# Shaping an antibody Fv against a Flammeovirga acyltransferase-like protein

A glutamate, the first of an adjacent pair in an acidic loop, marks this site on the acyltransferase MbtK/IucB-like conserved domain-containing protein of Flammeovirga sp. SJP92. The binder is an antibody Fv, with heavy (HC) and light (LC) chains each numbered sequentially. All structures and outcomes here are computed, and none has been tested in the laboratory.

Target: MVEFYYAPKDRVGQHYDAKIGDYGFHILAGPKEMVISQFTTHIFVYLLTFLFQQEEVERVVVEPDVNNEKIHVLNKRAGFIYDKKIEFEEKTAFLAFNNRSSFQKALDNIQLP

Starting design: VH: QVQLVQSGGGVVQPGRSLKLSCLASGYSLNGYSINWVKQRPGRGLEWIGRILFTFGHDHYNQDFKDRFTISRDKSKNTLYLQMNSLRPEDTAVYYCARVRRRRFADWGQGTLVTVSS VL: DIQMTQSPSTLSASVGDRVTITCKASENVEDYLSWYQQKPGKAPKLLIYGASSLETGVPSRFSGSGSGTDFTLTISSLQPDDFATYYCGQAYSLTPTFGQGTKVEVK

A model of the two together, with the target as the first chain:
Amino acid sequence: MVEFYYAPKDRVGQHYDAKIGDYGFHILAGPKEMVISQFTTHIFVYLLTFLFQQEEVERVVVEPDVNNEKIHVLNKRAGFIYDKKIEFEEKTAFLAFNNRSSFQKALDNIQLP
Amino acid sequence: QVQLVQSGGGVVQPGRSLKLSCLASGYSLNGYSINWVKQRPGRGLEWIGRILFTFGHDHYNQDFKDRFTISRDKSKNTLYLQMNSLRPEDTAVYYCARVRRRRFADWGQGTLVTVSS
Amino acid sequence: DIQMTQSPSTLSASVGDRVTITCKASENVEDYLSWYQQKPGKAPKLLIYGASSLETGVPSRFSGSGSGTDFTLTISSLQPDDFATYYCGQAYSLTPTFGQGTKVEVK
Repeated sequence: MVEFYYAPKDRVGQHYDAKIGDYGFHILAGPKEMVISQFTTHIFVYLLTFLFQQEEVERVVVEPDVNNEKIHVLNKRAGFIYDKKIEFEEKTAFLAFNNRSSFQKALDNIQLP
Repeated sequence: QVQLVQSGGGVVQPGRSLKLSCLASGYSLNGYSINWVKQRPGRGLEWIGRILFTFGHDHYNQDFKDRFTISRDKSKNTLYLQMNSLRPEDTAVYYCARVRRRRFADWGQGTLVTVSS
Repeated sequence: DIQMTQSPSTLSASVGDRVTITCKASENVEDYLSWYQQKPGKAPKLLIYGASSLETGVPSRFSGSGSGTDFTLTISSLQPDDFATYYCGQAYSLTPTFGQGTKVEVK
């Protein structure tokens, strides 16, 4: 399950200088193993393609748990650039950003069937 | 071409409610933020709020967030401004506007709301 | 909120004059600054975006300059159609704000 949100209204917006065009997504769990195993580079490309089709979306933000190694691989492959660690009450997360330029560069390096 | 056609204005008594409409023709509003802007007679422009038409995420000027709500109907390609607990200082022309890359590029014709006893 | 201050508030000019209007932001807005024209009874019309980019269909006698906090709208040779009120507006912050307006009227 994926949730799209507006970063300035989300708690993540308290941890950086959130801008008017900043949107994000969360991967919402059912059982963690089932959700994580279903995500691939193709799914991330699809999600980001949809988000960047929205003219209002200028930058995509994610805040994955530092311990989620598989998501970091997927995020980096999709063009996310990691900035810093941030602290929430329940987790330590990385703060990472993507834009149309970074995403397009990532697409150019991904060989899709 | 995008045309934003507004309706729903009029004269109302203080304390009443009014719902303004903004219908888009020519293009879908999906992917854009649509904004409401207030202009009191002989005054400048004051931003009320926005909604991202695709997902419905909204954001308001703090001066209006308690009484005004923006909504949309995707099937009708239409935006609404619900105005509650109206006051005489709410007397104004209300514009809807489509934002393109940080600029108010397309404006509706405006809807006059008059709040008086 | 970022305050936008225009100068002058009212300007008297003749057809053919060079007209300059300034807009000052209380905080850095980079180039997220637009200029709008409004005639009585009409909606505002976008003229300039990104501080200096001319919107499609706007006459080339209109130009914009500046960045950060200080911005200028120039009309190189005023035409009869240009008597109107002009607003600057910033969309850098989460709350867009507009200048108070500059009325350009016949001398």

That glutamate is target E55, flanked by Q54 and E56, with E58 close by. The site also includes aromatic strand residues (F4, Y5, Y6, Y23), helical residues (P8, K9, F50, L51) and a loop bearing K19 and I20. Each round is compared with the baseline, the best design so far.

## Round 1: HC R101E

What happens when this CDR-H3 charge is reversed?

Prediction: The design ranks lower, and the baseline stands. HC R101 lies against target E55. Glutamate makes a backbone hydrogen bond to that residue but also brings negative charges together, and their repulsion probably outweighs the new bond.

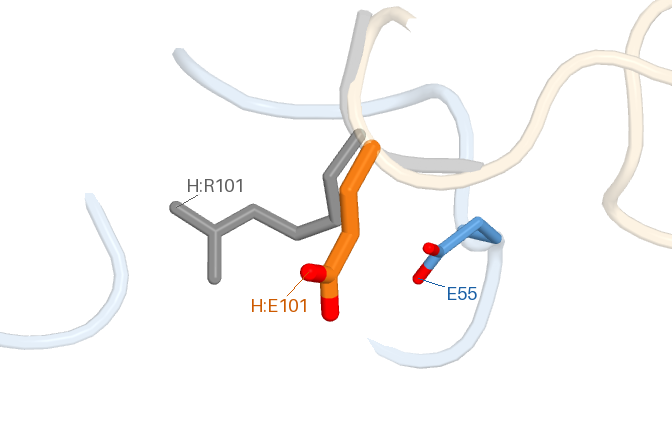
HC R101E beside target E55, with the old side chain gray, the new one orange and the target blue. Only one of the repeated predictions is pictured each time, with dashes for its possible hydrogen bonds; the text follows the consensus of the predictions, so the two can differ.

## Round 2: LC A91M

How does a longer nonpolar side chain fare in CDR-L3?

Prediction: Binding is predicted to improve, and LC M91 joins the baseline. Alanine and methionine both only graze target I20, while HC R50 loses its hydrogen bond to target Y6. These contacts do not explain the gain.

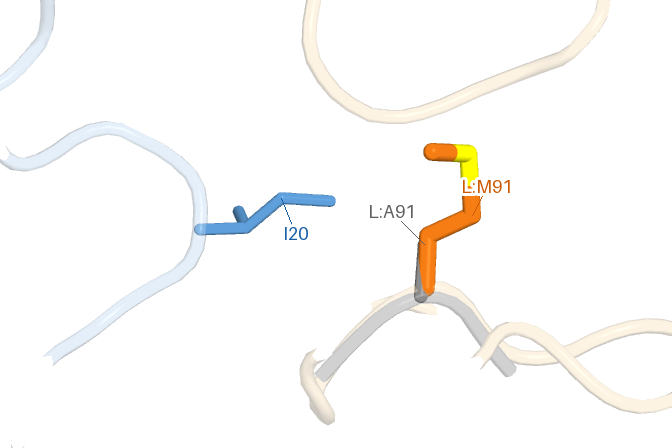
LC A91M near target I20.

## Round 3: HC R102K

Can lysine stand in for this arginine?

Prediction: The design ranks far lower and is dropped. HC R102 rests against target I20 and forms a salt bridge with target E58, but with lysine the Fv cannot be placed reliably. Charge alone seems insufficient, perhaps because arginine's reach and flat guanidinium group serve both partners at once.

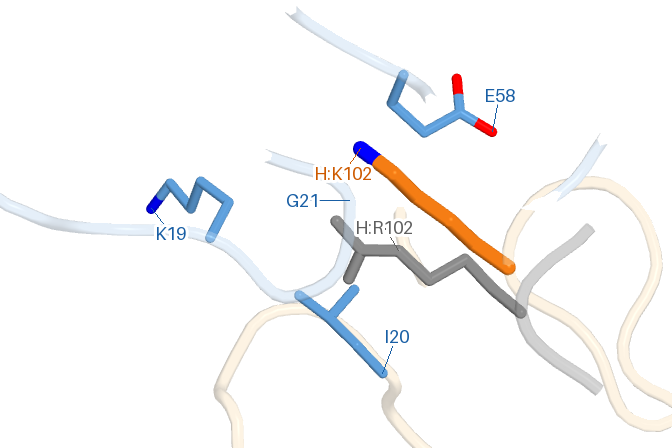
HC R102K with target K19, I20, G21 and E58.

## Round 4: HC T54N

What does exchanging one small polar residue for another do in CDR-H2?

Prediction: Affinity is expected to fall sharply, so threonine stays. Both residues hydrogen-bond to target Q54, but with asparagine HC S33 loses the hydrogen bond it makes to target E56 in the baseline. Threonine's branched shape may help position the surrounding loops, though the local contact does not account for so large a drop.

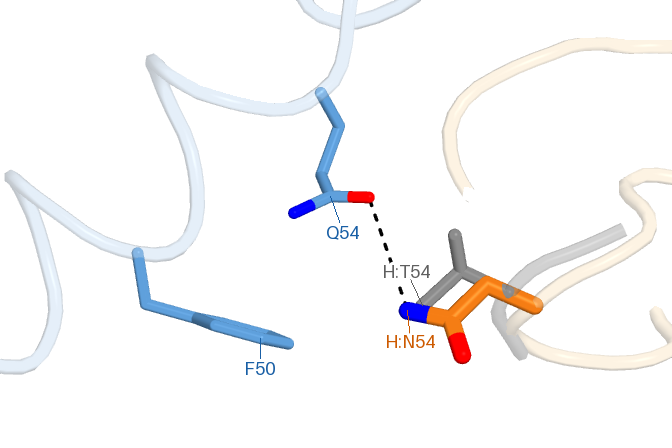
HC T54N with target F50 and Q54.

## Round 5: HC R102E/LC M91D

How do two acidic residues fare near target I20?

Prediction: This variant is predicted to bind much worse, has no dependable binding orientation, and is discarded. Glutamate replaces the salt-bridge partner of target E58 with a like charge, while aspartate puts a charge where methionine brushes nonpolar I20. Either could be costly, and their effects cannot be separated.

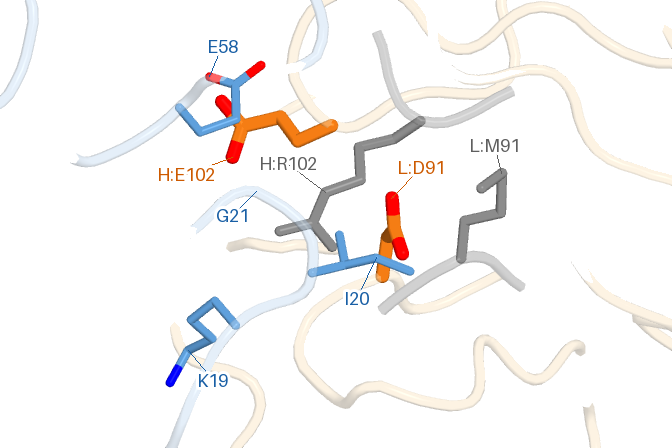
HC R102E/LC M91D with target K19, I20, G21 and E58.

## Round 6: HC R50G/L52I/D58M

What follows from these changes along CDR-H2?

Prediction: Predicted binding is greatly reduced, and the baseline is kept. In it, HC R50 meets target I20, HC L52 sits against target Y23 and E56, and HC D58 holds target K9 through a salt bridge and a backbone hydrogen bond. The variant's placement is too uncertain to read. Glycine removes a side chain, isoleucine moves a branch and methionine removes a charge, so any of them may contribute.

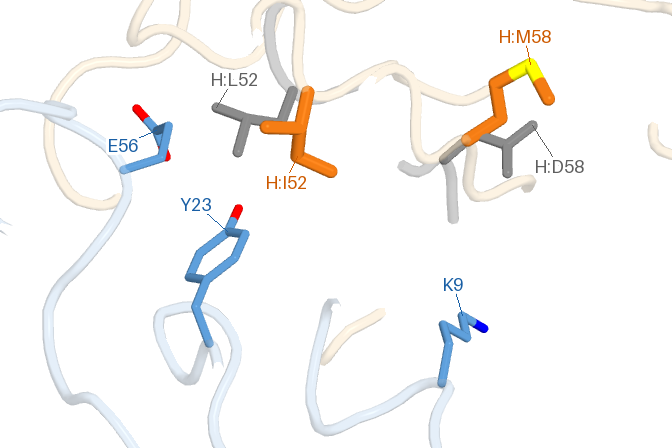
HC L52I/D58M with target K9, Y23 and E56.

## Round 7: LC Y92R/L94F

What do an arginine and a phenylalanine bring to CDR-L3?

Prediction: The pair ranks much lower and is set aside. LC Y92 hydrogen-bonds to target K19, whereas arginine gains a salt bridge to target D17 but sits near K19's positive charge. Phenylalanine keeps leucine's contacts with target P8 and I20 and loses K19. CDR-H2 also loses its hydrogen bonds to target F4 and K9 and its contact with L51, suggesting a wider shift.

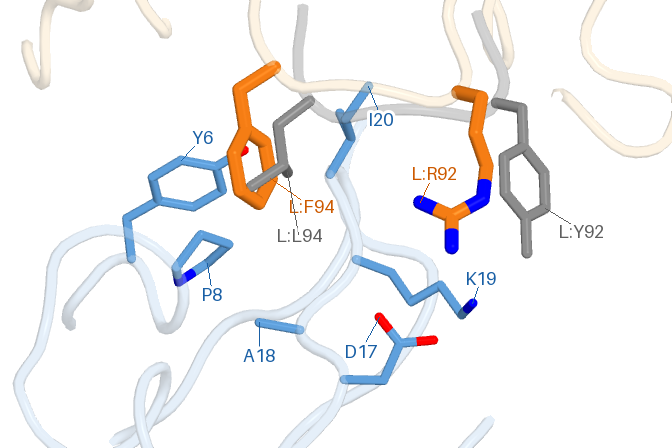
LC Y92R/L94F with target P8, D17, K19 and I20.

## Round 8: HC G31A/LC Y92R

How does the same arginine fare alongside an added methyl group in CDR-H1?

Prediction: The combination is expected to reduce affinity greatly and is not kept. HC G31 makes backbone hydrogen bonds with target E55 and E56. Alanine touches target Q54 but keeps only the E55 bond, and HC S33 also loses its bond to E56. LC R92 again trades a hydrogen bond to target K19 for a like-charge approach. Both changes are plausible causes.

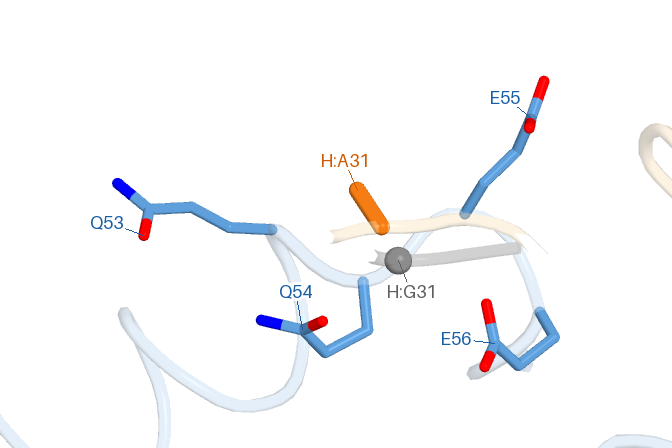
HC G31A with target Q54, E55 and E56.

## Round 9: HC R102H

Can histidine fill this CDR-H3 position?

Prediction: Binding is predicted to be much worse, so arginine remains. Shorter and mostly neutral, histidine touches target E58 without a salt bridge and no longer meets I20. Contacts rearrange elsewhere, with HC S33 leaving target E56 and HC F55 moving from target L51 to Y23. Together with round 3, this suggests the position needs both arginine's charge and its shape.

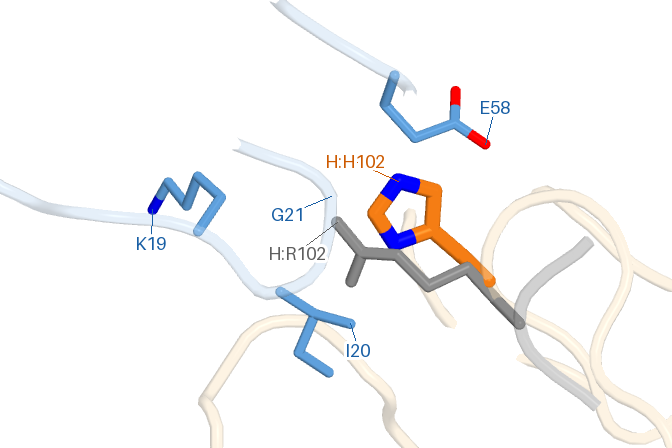
HC R102H with target K19, I20, G21 and E58.

## Round 10: HC R50F/T54L/LC Y92W

What happens when these positions become more hydrophobic?

Prediction: The design ranks far below the baseline and is dropped, with no trustworthy complex emerging. Leucine cannot reproduce the side-chain hydrogen bonding of threonine beside target Q54. Tryptophan lacks the tyrosine hydroxyl near target K19, and phenylalanine puts a rigid ring where arginine meets target I20. Lost polar contacts or crowding may be responsible.

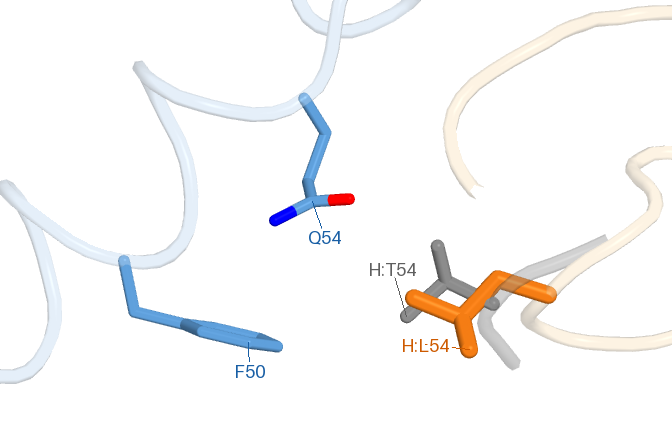
HC T54L with target F50 and Q54.

## Round 11: HC S33R/LC Y92F/L94I

How does a positive charge near target E56 combine with two conservative CDR-L3 substitutions?

Prediction: Predicted binding is strongly reduced, no reliable arrangement is found, and the baseline holds. Arginine complements E56 in charge but may be too large for the spot where serine hydrogen-bonds to it. Phenylalanine lacks the hydroxyl that can bond to target K19, and isoleucine reshapes the side chain facing target P8, K19 and I20. No single cause is isolated.

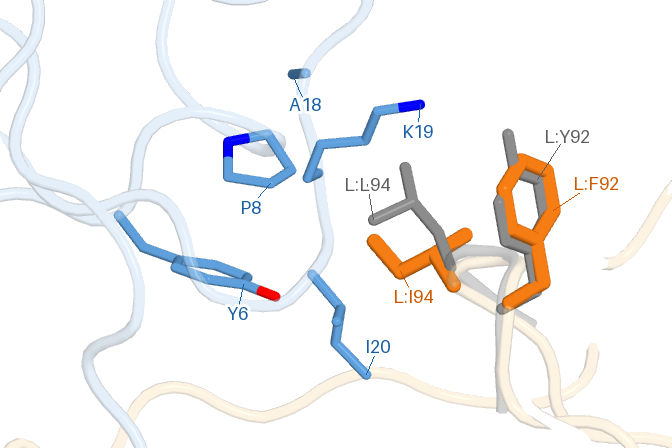
LC Y92F/L94I with target P8, K19 and I20.

## Round 12: HC S33E/LC S93G/L94N

What about a negative charge near target E56, with glycine and asparagine in CDR-L3?

Prediction: This design is predicted to bind far worse and is discarded, its position on the target unresolved. Glutamate could repel E56, and asparagine puts a polar amide where leucine covers target P8 and I20. LC S93 only skims I20, but glycine may loosen the loop. The blame cannot be divided.

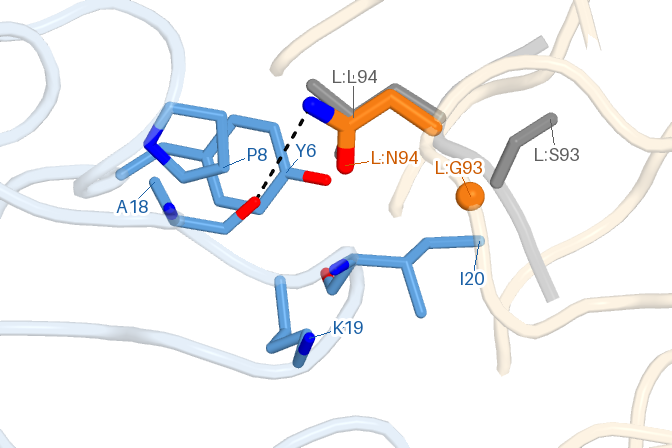
LC S93G/L94N with target P8, K19 and I20.

## Round 13: HC R50Y

How does tyrosine compare with arginine at the base of CDR-H2?

Prediction: Tyrosine ranks much lower, and arginine is retained. It gains a hydrogen bond to target Y6 but gives up arginine's contact with I20. As in round 9, HC S33 leaves target E56 and HC F55 exchanges target L51 for Y23. The rigid ring may shift the Fv in a way the new bond cannot offset.

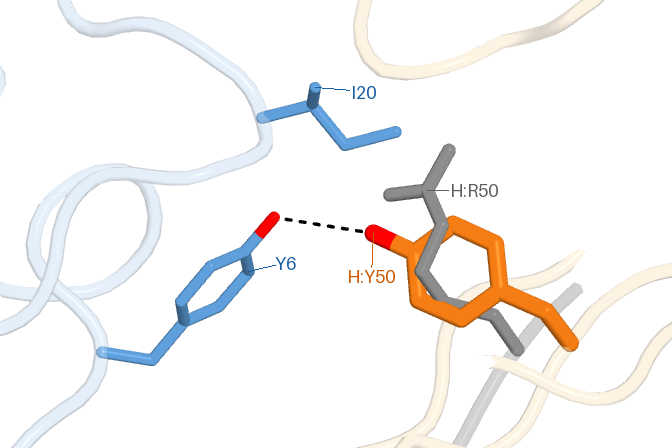
HC R50Y with target Y6 and I20.

## Round 14: HC H57F/LC D31N/E55Q

What comes of a phenylalanine in CDR-H2 and two acid-to-amide changes in the LC?

Prediction: Together they are expected to enhance affinity, and all enter the baseline. HC H57 hydrogen-bonds to the backbone of target F4 and contacts Y5 and Y6. Phenylalanine gives up that bond but nestles against F4, Y5, Y6 and Y23, a plausible match for this aromatic surface. Elsewhere, HC R100 gains a salt bridge to target E55, and LC M91 settles against target I20.

Neither LC position contacts the target consistently, before or after, though removing negative charge might help near an acidic site. No substitution can be credited alone.

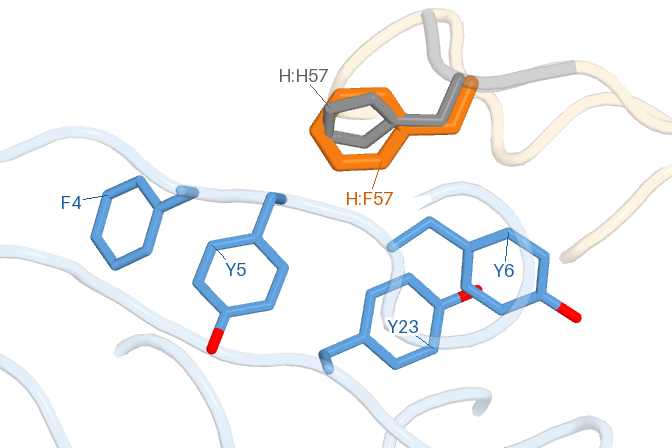
HC H57F with target F4, Y5, Y6 and Y23.

## Round 15: HC I34L/F55M

What results from swapping these hydrophobic residues for others?

Prediction: Predicted binding is improved, and both substitutions are kept. Methionine contacts target F4, F50 and L51 just as phenylalanine does, and its flexibility may give a closer fit. HC position 34 has no lasting target contact with either residue, so any effect is probably indirect. HC R101 gains a backbone hydrogen bond to target E55, but which substitution helps is unresolved.

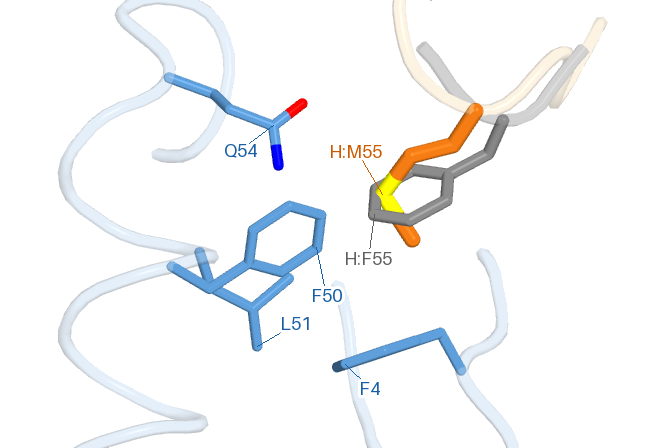
HC F55M with target F4, F50, L51 and Q54.

## The resulting design

The best design carries HC I34L/F55M/H57F and LC D31N/E55Q/A91M. It ranks far higher than the start, and its interface is predicted with confidence.

Final design: VH: QVQLVQSGGGVVQPGRSLKLSCLASGYSLNGYSLNWVKQRPGRGLEWIGRILFTMGFDHYNQDFKDRFTISRDKSKNTLYLQMNSLRPEDTAVYYCARVRRRRFADWGQGTLVTVSS VL: DIQMTQSPSTLSASVGDRVTITCKASENVENYLSWYQQKPGKAPKLLIYGASSLQTGVPSRFSGSGSGTDFTLTISSLQPDDFATYYCGQMYSLTPTFGQGTKVEVK

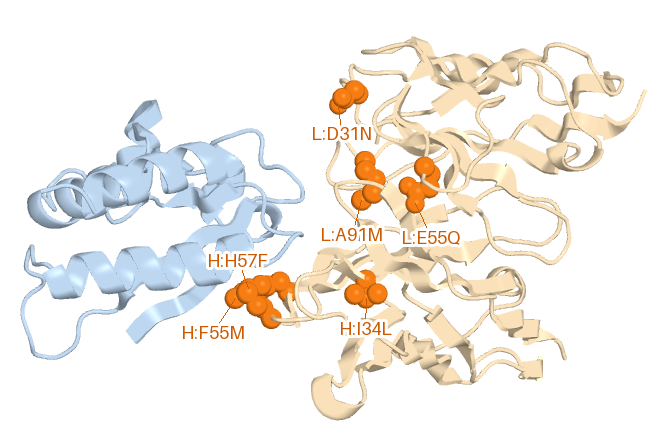
The whole final complex, with the target pale blue, the binder pale orange and the side chains that differ from the start as orange spheres.

## What this target wants

The predictions favor arginines facing the acidic loop, with HC R100 and R101 at target E55 and HC R102 spanning target E58 and I20. They also favor keeping HC R50 beside I20 and HC T54 at target Q54. Nonpolar side chains appear to suit the rest: LC M91 against I20 and, on evidence from combined substitutions, HC M55 against target F4, F50 and L51 and HC F57 on the aromatic strands.

With less certainty, since they change only in groups, the predictions support small HC G31 and S33 beside target E56, leucines at HC 52 and LC 94, HC D58 paired with target K9, and LC Y92 bonding to target K19.

They disfavor acids near the target's glutamates, positive charge beside K19, and even seemingly mild replacements of HC R102 or T54.